Biochemist: The target is a Fido domain-containing protein from the Patescibacteria group. The binder is a 63-residue minibinder. Here are the two starting sequences.

Target: MTSAKKTFQPVTLSGVCLIYELLHKNGFVSFPLTGGGKQKVDALVANINGSYFGVTPYETAELRAVAYLYFLIKDHPFTDGNKRTASLVFEVVCEMNSLKPNYQDFTLDALAVFIEKTREPDHQDVIRKLAKELFLKHEPERF
Starting binder: MTAEEFIAVLGRWAYRQYYRMVERAGGPPDPAQIEEIKRMTGIFVENNKEWMRENPDYKVNPN

Modelled complex:
Amino acid sequence: MTSAKKTFQPVTLSGVCLIYELLHKNGFVSFPLTGGGKQKVDALVANINGSYFGVTPYETAELRAVAYLYFLIKDHPFTDGNKRTASLVFEVVCEMNSLKPNYQDFTLDALAVFIEKTREPDHQDVIRKLAKELFLKHEPERF
Amino acid sequence: MTAEEFIAVLGRWAYRQYYRMVERAGGPPDPAQIEEIKRMTGIFVENNKEWMRENPDYKVNPN
């Protein structure tokens, strides 16, 4: 971490795999981690944190954190437990980046179900809207 | 992220999972159910601490 600028602290492939394996060991998921699952996680982590020709699809820590939650559910890398794994990864990445999601009117579990069931093809639009809901700031400009 | 910070996140997450399990089964937990949720959470946390001690090369924070 540089002392001059804030840098996003990612959860890497190894971090996601650690989380999945802990959940498996403790009975929250029923199947072992597969090589195919690891490959899907590797790809999604790279896409979330990547940049193409100066374009960064997830420009803020908030967007990247929600992208972890979103794609671990949507890309379905694991045989089971994608929602539970995604929820713990989301809370870990938030903690690592000092993000404080607000679950006032819904729980993380309900959000995970919404993500799983949504059919919106524009993933970035869904992620932006969810980040707005989760990290909503009070706006005093209604004078 | 330190091992202590990760264990704290695990604990908060696990408490919510057990709370939800009880809530789905019969509505908001009563005080006896809260104590059982805390107990189950404590077991989960302790199991992960033990596993981490047995696997010292396995990094909690891969960054």
């Amino acid at each position: 971490m540089t002392s001059a600028k804030k840098t996003f602290q990612p959860v890497t492939l190894s971090g996601v795999c650690l989380i999945y394996e802990l959940l498996h060991k403790n009975g929250f998921v029923s199947f072992p981690l597969t090589g195919g699952g690891k490959q899907k996680v590797d790809a999604l982590v790279a896409n979330i944190n990547g940049s193409y020709f100066g374009v960064t699809p997830y420009e803020t820590a908030e967007l990247r954190a929600v992208a972890y939650l979103y794609f671990l559910i949507k890309d379905h890398p694991f045989t089971d437990g994608n929602k539970r794994t995604a929820s713990l990864v989301f809370e870990v990445v938030c903690e690592m980046n000092s993000l404080k999601p607000n679950y006032q009117d819904f729980t993380l579990d309900a959000l995970a179900v919404f993500i799983e069931k949504t059919r919106e093809p524009d993933h970035q639009d869904v992620i932006r809207k969810l980040a707005k809901e989760l990290f909503l700031k009070h706006e005093p400009e209604r004078f | 992220m330190t091992a202590e910070e990760f264990i704290a996140v695990l604990g908060r997450w696990a408490y919510r999972q057990y709370y939800r399990m009880v809530e789905r089964a019969g509505g908001p937990p009563d005080p006896a159910q809260i104590e059982e949720i805390k107990r189950m959470t404590g077991i989960f946390v302790e199991n992960n601490k033990e596993w981490m001690r047995e696997n010292p090369d396995y990094k909690v924070n891969p960054n």

What does the site look like?

Structural biologist: It is mostly helical, with greasy residues (Leu18, Leu22, Leu88, Val92), acids (Glu91, Glu95, Asp109), and Lys25, Asn26 and Phe28 at one edge. Two binder helices and a C-terminal loop cover it. Both the structures and the binding effects we discuss are computed predictions, not measurements.

Biochemist: Start with Phe6→Lys plus Phe44→Met. Binder Phe6, on helix 1, touches the target's Leu22 and Val92; Phe44, on helix 2, touches its Asn26 and Phe28. What happens?

Structural biologist: Predicted binding is much weaker, so the starting design remains the current lead. The modelled pose is too uncertain to read new contacts. Placing a charged lysine against greasy residues probably hurts, though the pair can't be separated.

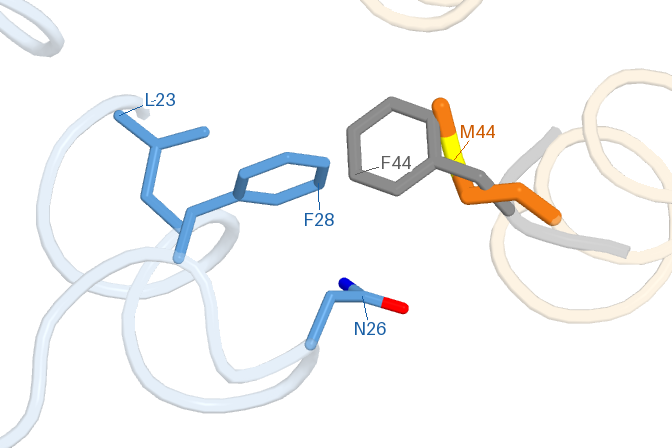
Close-up of Phe44→Met, old side chain gray and new one orange, near the target's Leu23, Asn26 and Phe28 in blue. Only one of the repeated predictions is pictured each time, with dashes for its possible hydrogen bonds; some don't hold up in repeat predictions, and the text doesn't count them.

Biochemist: Next, Arg12→Ala with Tyr18→Phe, both on helix 1. Arg12 forms a salt bridge with the target's Glu95, and Tyr18 packs against its Phe28.

Structural biologist: This variant is expected to be a weaker binder, and the lead stands. Again the pose is too unsure to give contacts. Alanine can't pair with Glu95, which may be the cost, since phenylalanine at least keeps an aromatic ring.

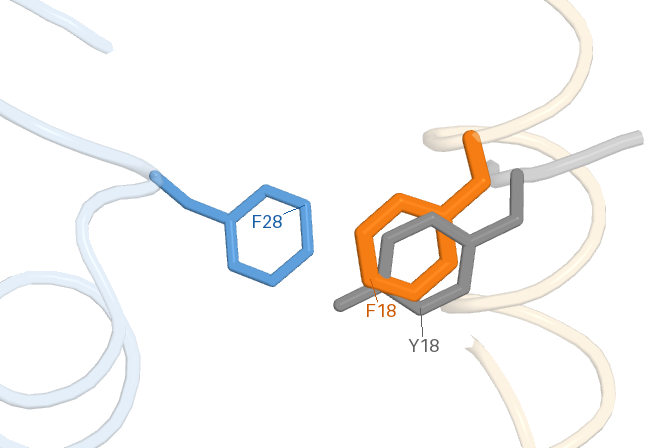
Close-up of Tyr18→Phe beside the target's Phe28.

Biochemist: What about Met1→Arg with Arg16→Met? Met1, in the N-terminal loop, lies against the target's Val92, Glu95 and Met96, while Arg16 on helix 1 pairs with its Glu91.

Structural biologist: The combination is predicted to be damaging, and the lead is unchanged. Neither new side chain holds a lasting contact, and binder Leu10 loses the target's Leu88. Methionine carries no charge to answer Glu91, a likely part of the loss.

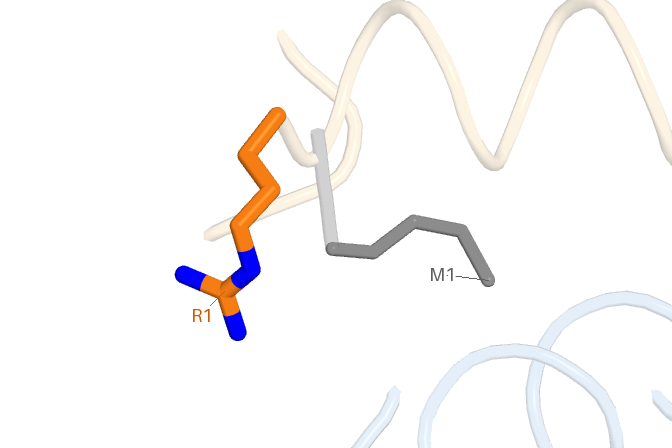
Close-up of Met1→Arg, with no target residue close enough to be drawn.

Biochemist: Then Arg20→Leu and Asn61→Ser. Arg20, on helix 1, has a salt bridge with the target's Asp109; Asn61, in the C-terminal loop, only grazes its Met96.

Structural biologist: Predicted affinity rises, so both mutations carry forward in a new current lead. Leu20 packs against the target's Phe106 and Asp109, and Ser61 rests more firmly on Met96. Leucine may gain from greasy contact with Phe106, but a salt bridge is given up, and the contacts don't show which mutation helps.

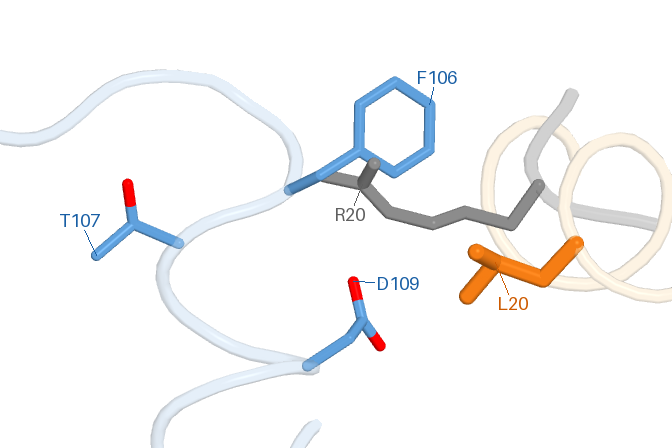
Close-up of Arg20→Leu near the target's Phe106, Thr107 and Asp109.

Biochemist: On that lead, try Ile43→Glu with Asn48→Ser, both on helix 2. Ile43 has no steady partner, and Asn48 packs against the target's Leu22.

Structural biologist: Predicted binding is far stronger, and this variant becomes the current lead. Ser48 keeps Leu22 and adds a hydrogen bond to the target's Asn26, which Glu43 approaches only loosely. Binder Phe6 also reaches the target's Leu18 and Ile19. Polar side chains plausibly suit the surroundings of Asn26, but the two mutations share the credit.

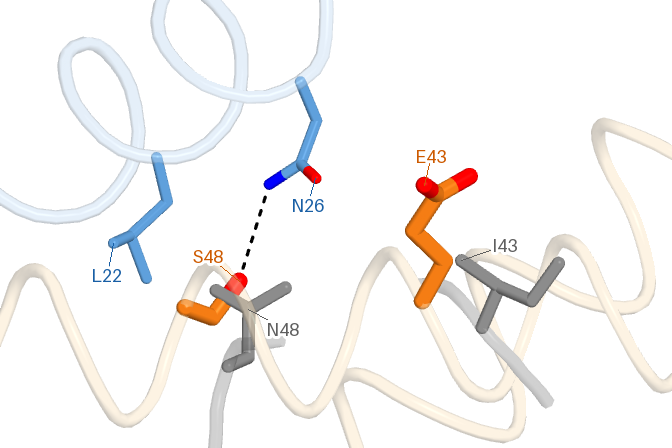
Close-up of Asn48→Ser and Ile43→Glu near the target's Leu22 and Asn26.

Biochemist: Do the two phenylalanines tolerate smaller greasy replacements, Phe6→Val and Phe44→Leu? Phe6 now touches the target's Leu18, Ile19, Leu22 and Val92; Phe44 touches its Leu23, Asn26 and Phe28.

Structural biologist: Predicted affinity falls sharply, so the lead holds. Val6 keeps only a light touch on Leu22, and Leu44 loses Leu23. The smaller side chains probably fill the site less well.

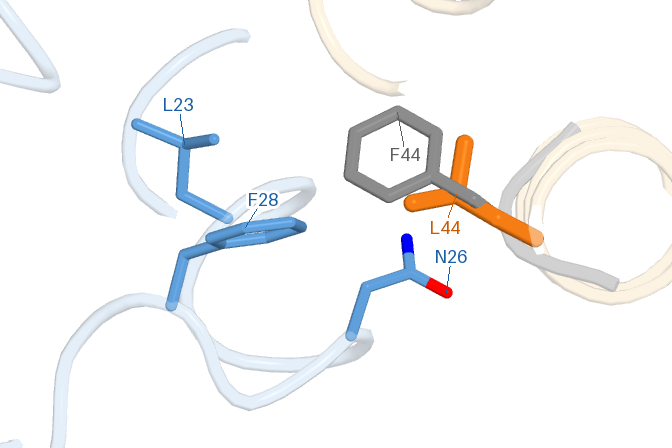
Close-up of Phe44→Leu near the target's Leu23, Asn26 and Phe28.

Biochemist: Consider Met40→Gln and Trp51→Phe on helix 2. Met40 has no steady contact; Trp51 covers the target's Leu18, Glu21, Leu22 and Lys25.

Structural biologist: The pair is predicted to be tolerated, with essentially no change, and it is not carried forward. Phe51 keeps all four of tryptophan's contacts, and Gln40 still makes none. A smaller aromatic ring seems sufficient at 51.

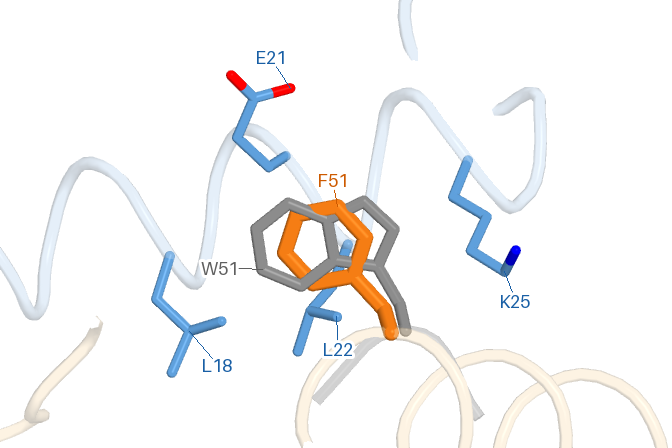
Close-up of Trp51→Phe near the target's Leu18, Glu21, Leu22 and Lys25.

Biochemist: Now Arg16→Gln with Asp57→Pro. Arg16 pairs with both Glu91 and Asp109 of the target; Asp57, in the loop, brushes its Ser14.

Structural biologist: That is expected to be a weaker binder, and the lead stays. Gln16 merely skims the target's Thr107, and Pro57 touches nothing steadily. Binder Lys59 loses its backbone hydrogen bond to Ser14, while Arg24 picks up a salt bridge with Asp109. Losing the positive charge at 16 is a likely cause, but proline may contribute.

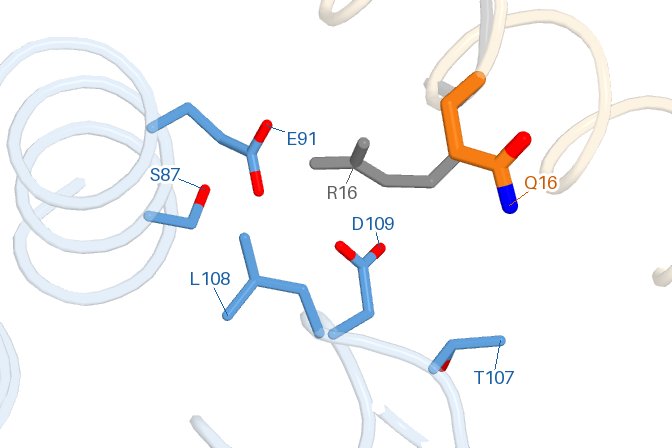
Close-up of Arg16→Gln near the target's Ser87, Glu91, Thr107, Leu108 and Asp109.

Biochemist: And Leu10→Val with Leu20→Glu, both on helix 1? Leu10 packs against the target's Leu22 and Leu88, and Leu20 against its Asp109.

Structural biologist: Predicted binding is about level, so the current lead is kept. Val10 touches the same two leucines more lightly, and Glu20 sets a like charge near Asp109. Those contacts would suggest a penalty, and they don't explain why none appears.

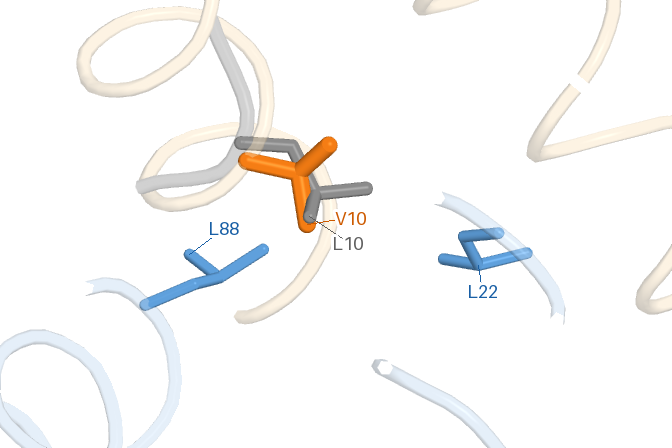
Close-up of Leu10→Val near the target's Leu22 and Leu88.

Biochemist: Does a charge help at 48? Take Ser48→Glu with Tyr58→Met. Ser48 packs against the target's Leu22 and hydrogen-bonds to its Asn26; Tyr58, in the loop, packs against its Cys17 and Leu18.

Structural biologist: The variant is predicted to be severely damaging, and the lead survives. Glu48 keeps both contacts and even gains a salt bridge with the target's Lys25. Met58 keeps only Leu18, and binder Phe6 loses Leu18 and Ile19. Perhaps the lost aromatic ring at 58 matters, but glutamate could share the blame.

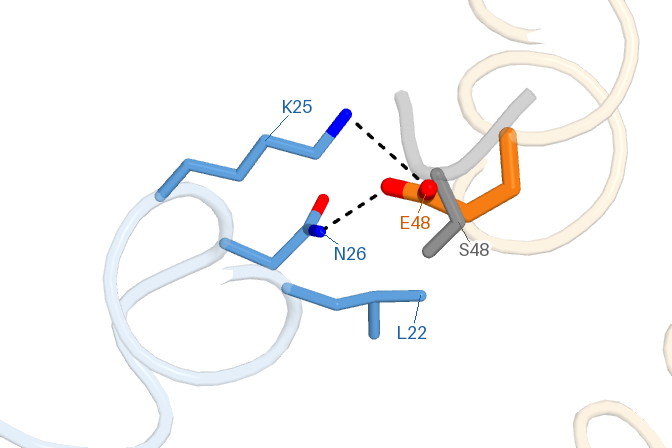
Close-up of Ser48→Glu near the target's Leu22, Lys25 and Asn26.

Biochemist: Back to helix 1 with Arg12→Gln and Tyr18→Trp. Arg12 pairs with the target's Glu95, and Tyr18 packs against its Phe28.

Structural biologist: Predicted binding is weaker, leaving the lead in place. Trp18 stays on Phe28, but Gln12 finds no steady partner. Elsewhere, binder Met21 loses Phe28 and Ser48 loses its hydrogen bond to Asn26. An uncharged glutamine can't replace the salt bridge, which may explain part of the drop.

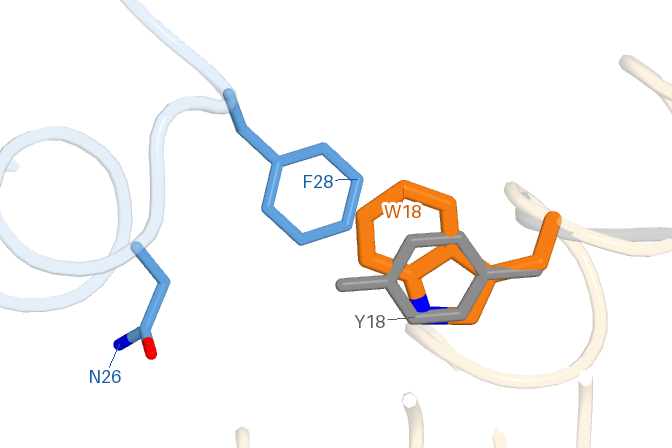
Close-up of Tyr18→Trp near the target's Asn26 and Phe28.

Biochemist: Try Trp13→Gln with Arg16→Ala. Trp13 packs against the target's Leu23, Phe28, Arg84 and Leu88 and hydrogen-bonds to its Ser87; Arg16 pairs with Glu91 and Asp109.

Structural biologist: Predicted affinity falls, and the lead remains. Gln13 keeps Leu88 and meets Glu91 but loses the rest, while Ala16 reaches nothing steadily. Arg24 of the binder does gain a salt bridge with Asp109. Losing a large aromatic and a positive charge together probably costs binding, in unknown shares.

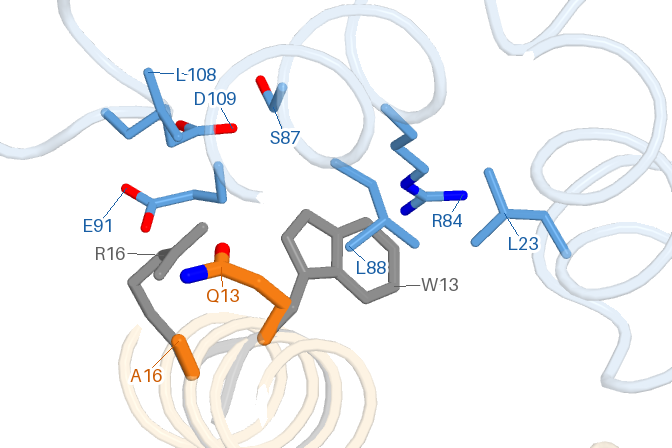
Close-up of Trp13→Gln and Arg16→Ala near the target's Leu23, Arg84, Ser87, Leu88, Glu91, Leu108 and Asp109.

Biochemist: Next, Phe44→Leu again, now with Pro62→Leu. Phe44 touches the target's Leu23, Asn26 and Phe28; Pro62, in the loop, touches its Pro10 and Thr12.

Structural biologist: It is expected to be a much weaker binder, so nothing carries forward. Leu62 shifts to the target's Gly15, Leu18 and Ile19, while Leu44 again loses Leu23. Binder Phe6 gives up Leu18, and Leu10 gives up Leu88. The lost ring at 44 is a plausible factor, though Leu62 may be displacing neighbors.

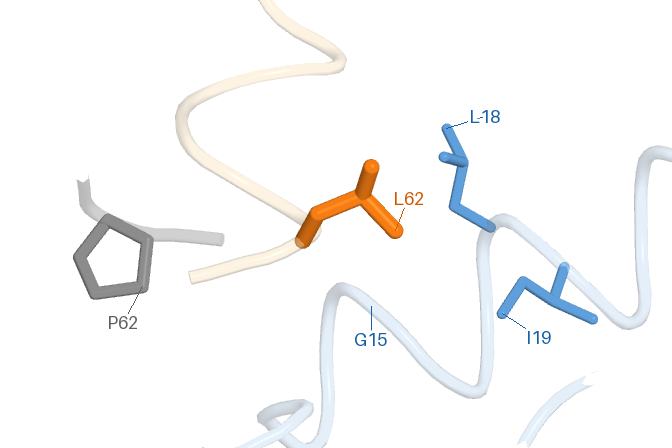
Close-up of Pro62→Leu near the target's Gly15, Leu18 and Ile19.

Biochemist: Is there room for Val9→Leu on helix 1, alongside Asn63→Thr at the C-terminus? Val9 packs against the target's Glu91, Val92 and Glu95; Asn63 has no steady contact.

Structural biologist: This one is predicted to be damaging, and the lead is retained. Leu9 holds the same three residues and Thr63 still touches nothing, but Met1 loses Val92 and Arg12 loses its salt bridge with Glu95. The bulkier leucine may disturb those neighbors.

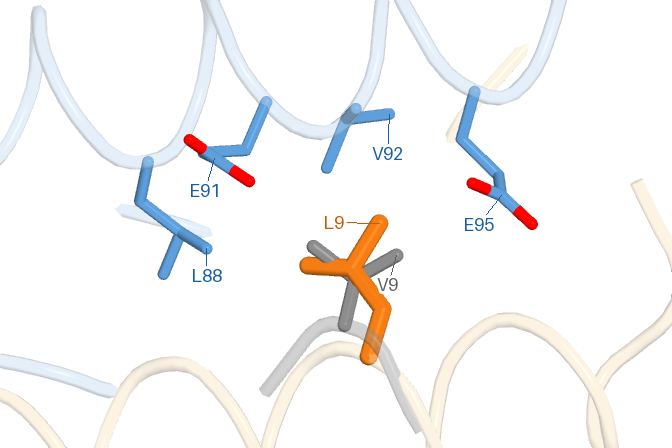
Close-up of Val9→Leu near the target's Leu88, Glu91, Val92 and Glu95.

Biochemist: How about Met21→Glu with Trp51→Phe? Met21, on helix 1, packs against the target's Phe28, and Trp51 covers Leu18, Glu21, Leu22 and Lys25.

Structural biologist: Predicted affinity barely moves, and the lead is unchanged. Glu21 of the binder leaves Phe28, whereas Phe51 keeps all of tryptophan's contacts. The backbones of binder Lys59 and Val60 gain hydrogen bonds to the target's Thr12, which may offset the loss.

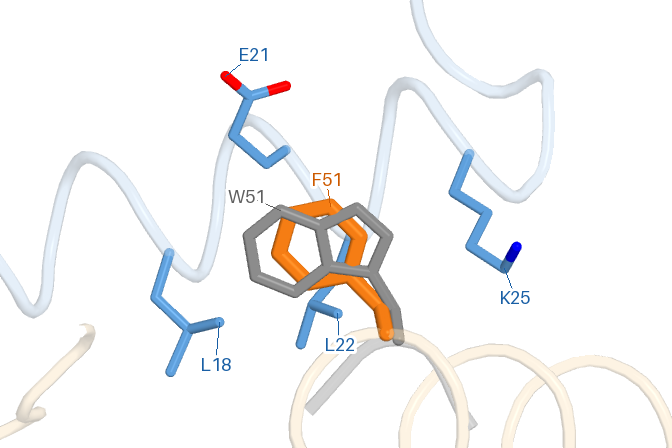
Close-up of Trp51→Phe, from the variant with Met21→Glu, near the target's Leu18, Glu21, Leu22 and Lys25.

Biochemist: Then restore the arginine, Leu20→Arg, with Trp51→Phe. Leu20 packs against the target's Asp109; Trp51 has the same four partners as before.

Structural biologist: The variant is predicted to be tolerated, matching the lead without replacing it. Arg20 regains a salt bridge with Asp109 and touches Thr107, but binder Arg16 loses its own link to Asp109. One pairing may simply replace the other. Phe51 again keeps its contacts.

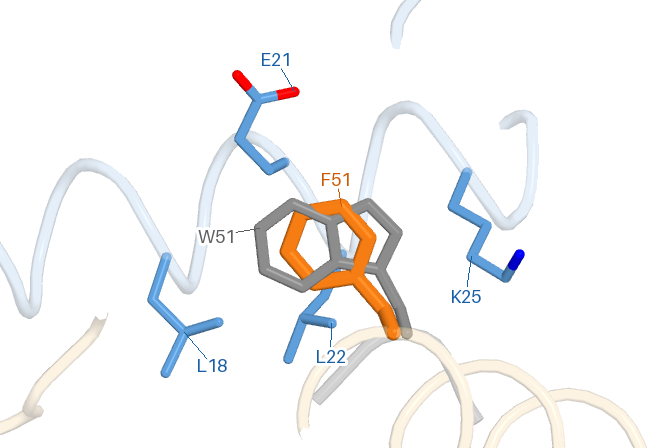
Close-up of Trp51→Phe, from the variant with Leu20→Arg, near the target's Leu18, Glu21, Leu22 and Lys25.

Biochemist: Can tyrosine serve there? Take Trp51→Tyr with Met52→Tyr. Trp51 touches Leu18, Glu21, Leu22 and Lys25 of the target, and neighboring Met52 touches Leu18.

Structural biologist: Predicted binding is far weaker, and the lead stays put. Tyr51 loses Lys25, and Tyr52 still meets Leu18. Ser48 also drops its hydrogen bond to Asn26, and Tyr58 loses Cys17. Tyrosine's polar hydroxyl may suit this greasy patch poorly, but which position matters is unresolved.

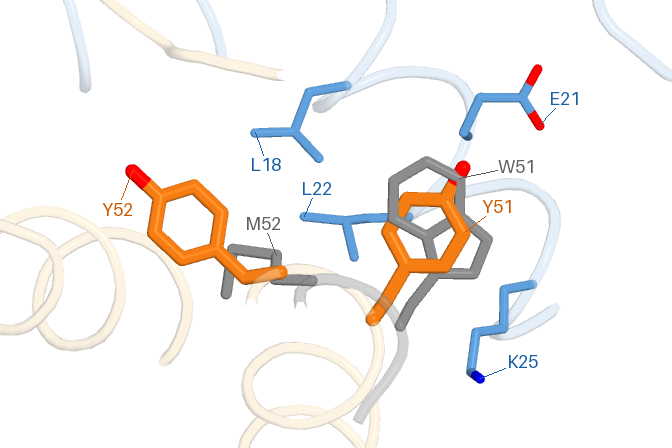
Close-up of Trp51→Tyr and Met52→Tyr near the target's Leu18, Glu21, Leu22 and Lys25.

Biochemist: And Met1→Asp with Phe6→Tyr? Met1 packs against the target's Val92, Glu95 and Met96; Phe6 packs against Leu18, Ile19, Leu22 and Val92.

Structural biologist: Predicted affinity falls, so the lead is kept. Tyr6 loses Leu22 but adds the target's Val11 and Gly15. Asp1 has no steady contact, and its negative charge probably fits badly near Glu95. Binder Trp13 also loses its hydrogen bond to Ser87.

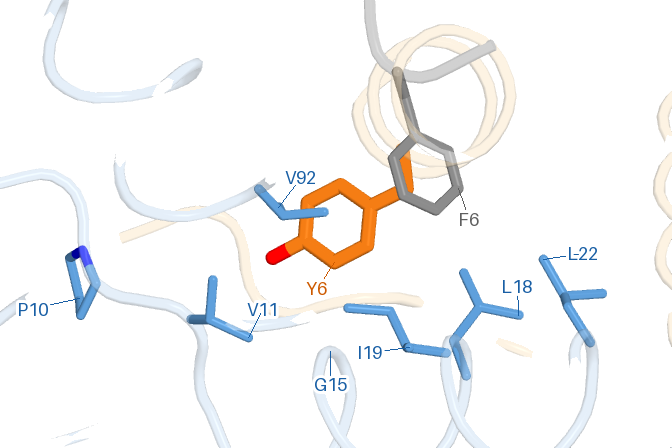
Close-up of Phe6→Tyr near the target's Pro10, Val11, Gly15, Leu18, Ile19, Leu22 and Val92.

Biochemist: Which design is best overall?

Structural biologist: The one carrying Arg20→Leu, Ile43→Glu, Asn48→Ser and Asn61→Ser. It is predicted to bind far more strongly than the starting design.

Final binder: MTAEEFIAVLGRWAYRQYYLMVERAGGPPDPAQIEEIKRMTGEFVENSKEWMRENPDYKVSPN

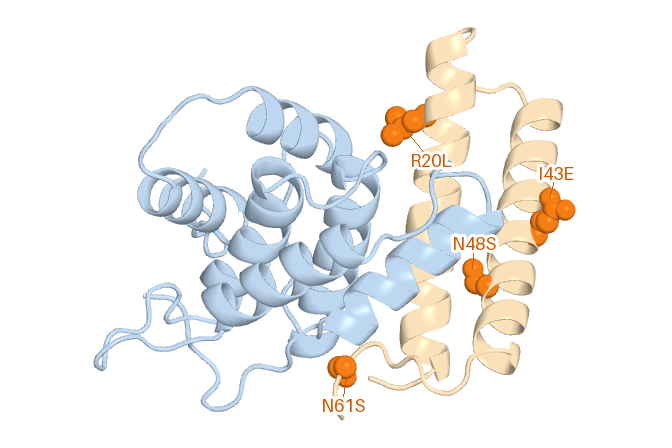
The whole final complex, target pale blue and binder pale orange, with the side chains that differ from the start as orange spheres.

Biochemist: What does this target want from a binder?

Structural biologist: The predictions favor large greasy side chains over the helical groove. Phenylalanine is favored at 6 and 44: every replacement tried there sits in a weaker variant, though always with a second mutation. Position 51 accepts tryptophan or phenylalanine, while tyrosine appears only in a much weaker pair. Trp13 and Tyr58 also look worth keeping, on thinner evidence.

Biochemist: And the charges?

Structural biologist: Keep arginine at 12 and 16, facing the target's Glu95 and Glu91; every variant that removes either is predicted to be weaker. Position 20 is forgiving, since leucine, arginine and glutamate all appear in variants at or near the lead's level. Near Asn26, small, polar Ser48 belongs to the best design, whereas glutamate there comes with a large predicted loss.

Biochemist: What should be avoided?

Structural biologist: Avoid charge at position 6, shrinking the key aromatics, and replacing Met1 with a charged residue. Because all these mutations were tested in pairs, each lesson is a lead to test singly, not a settled rule.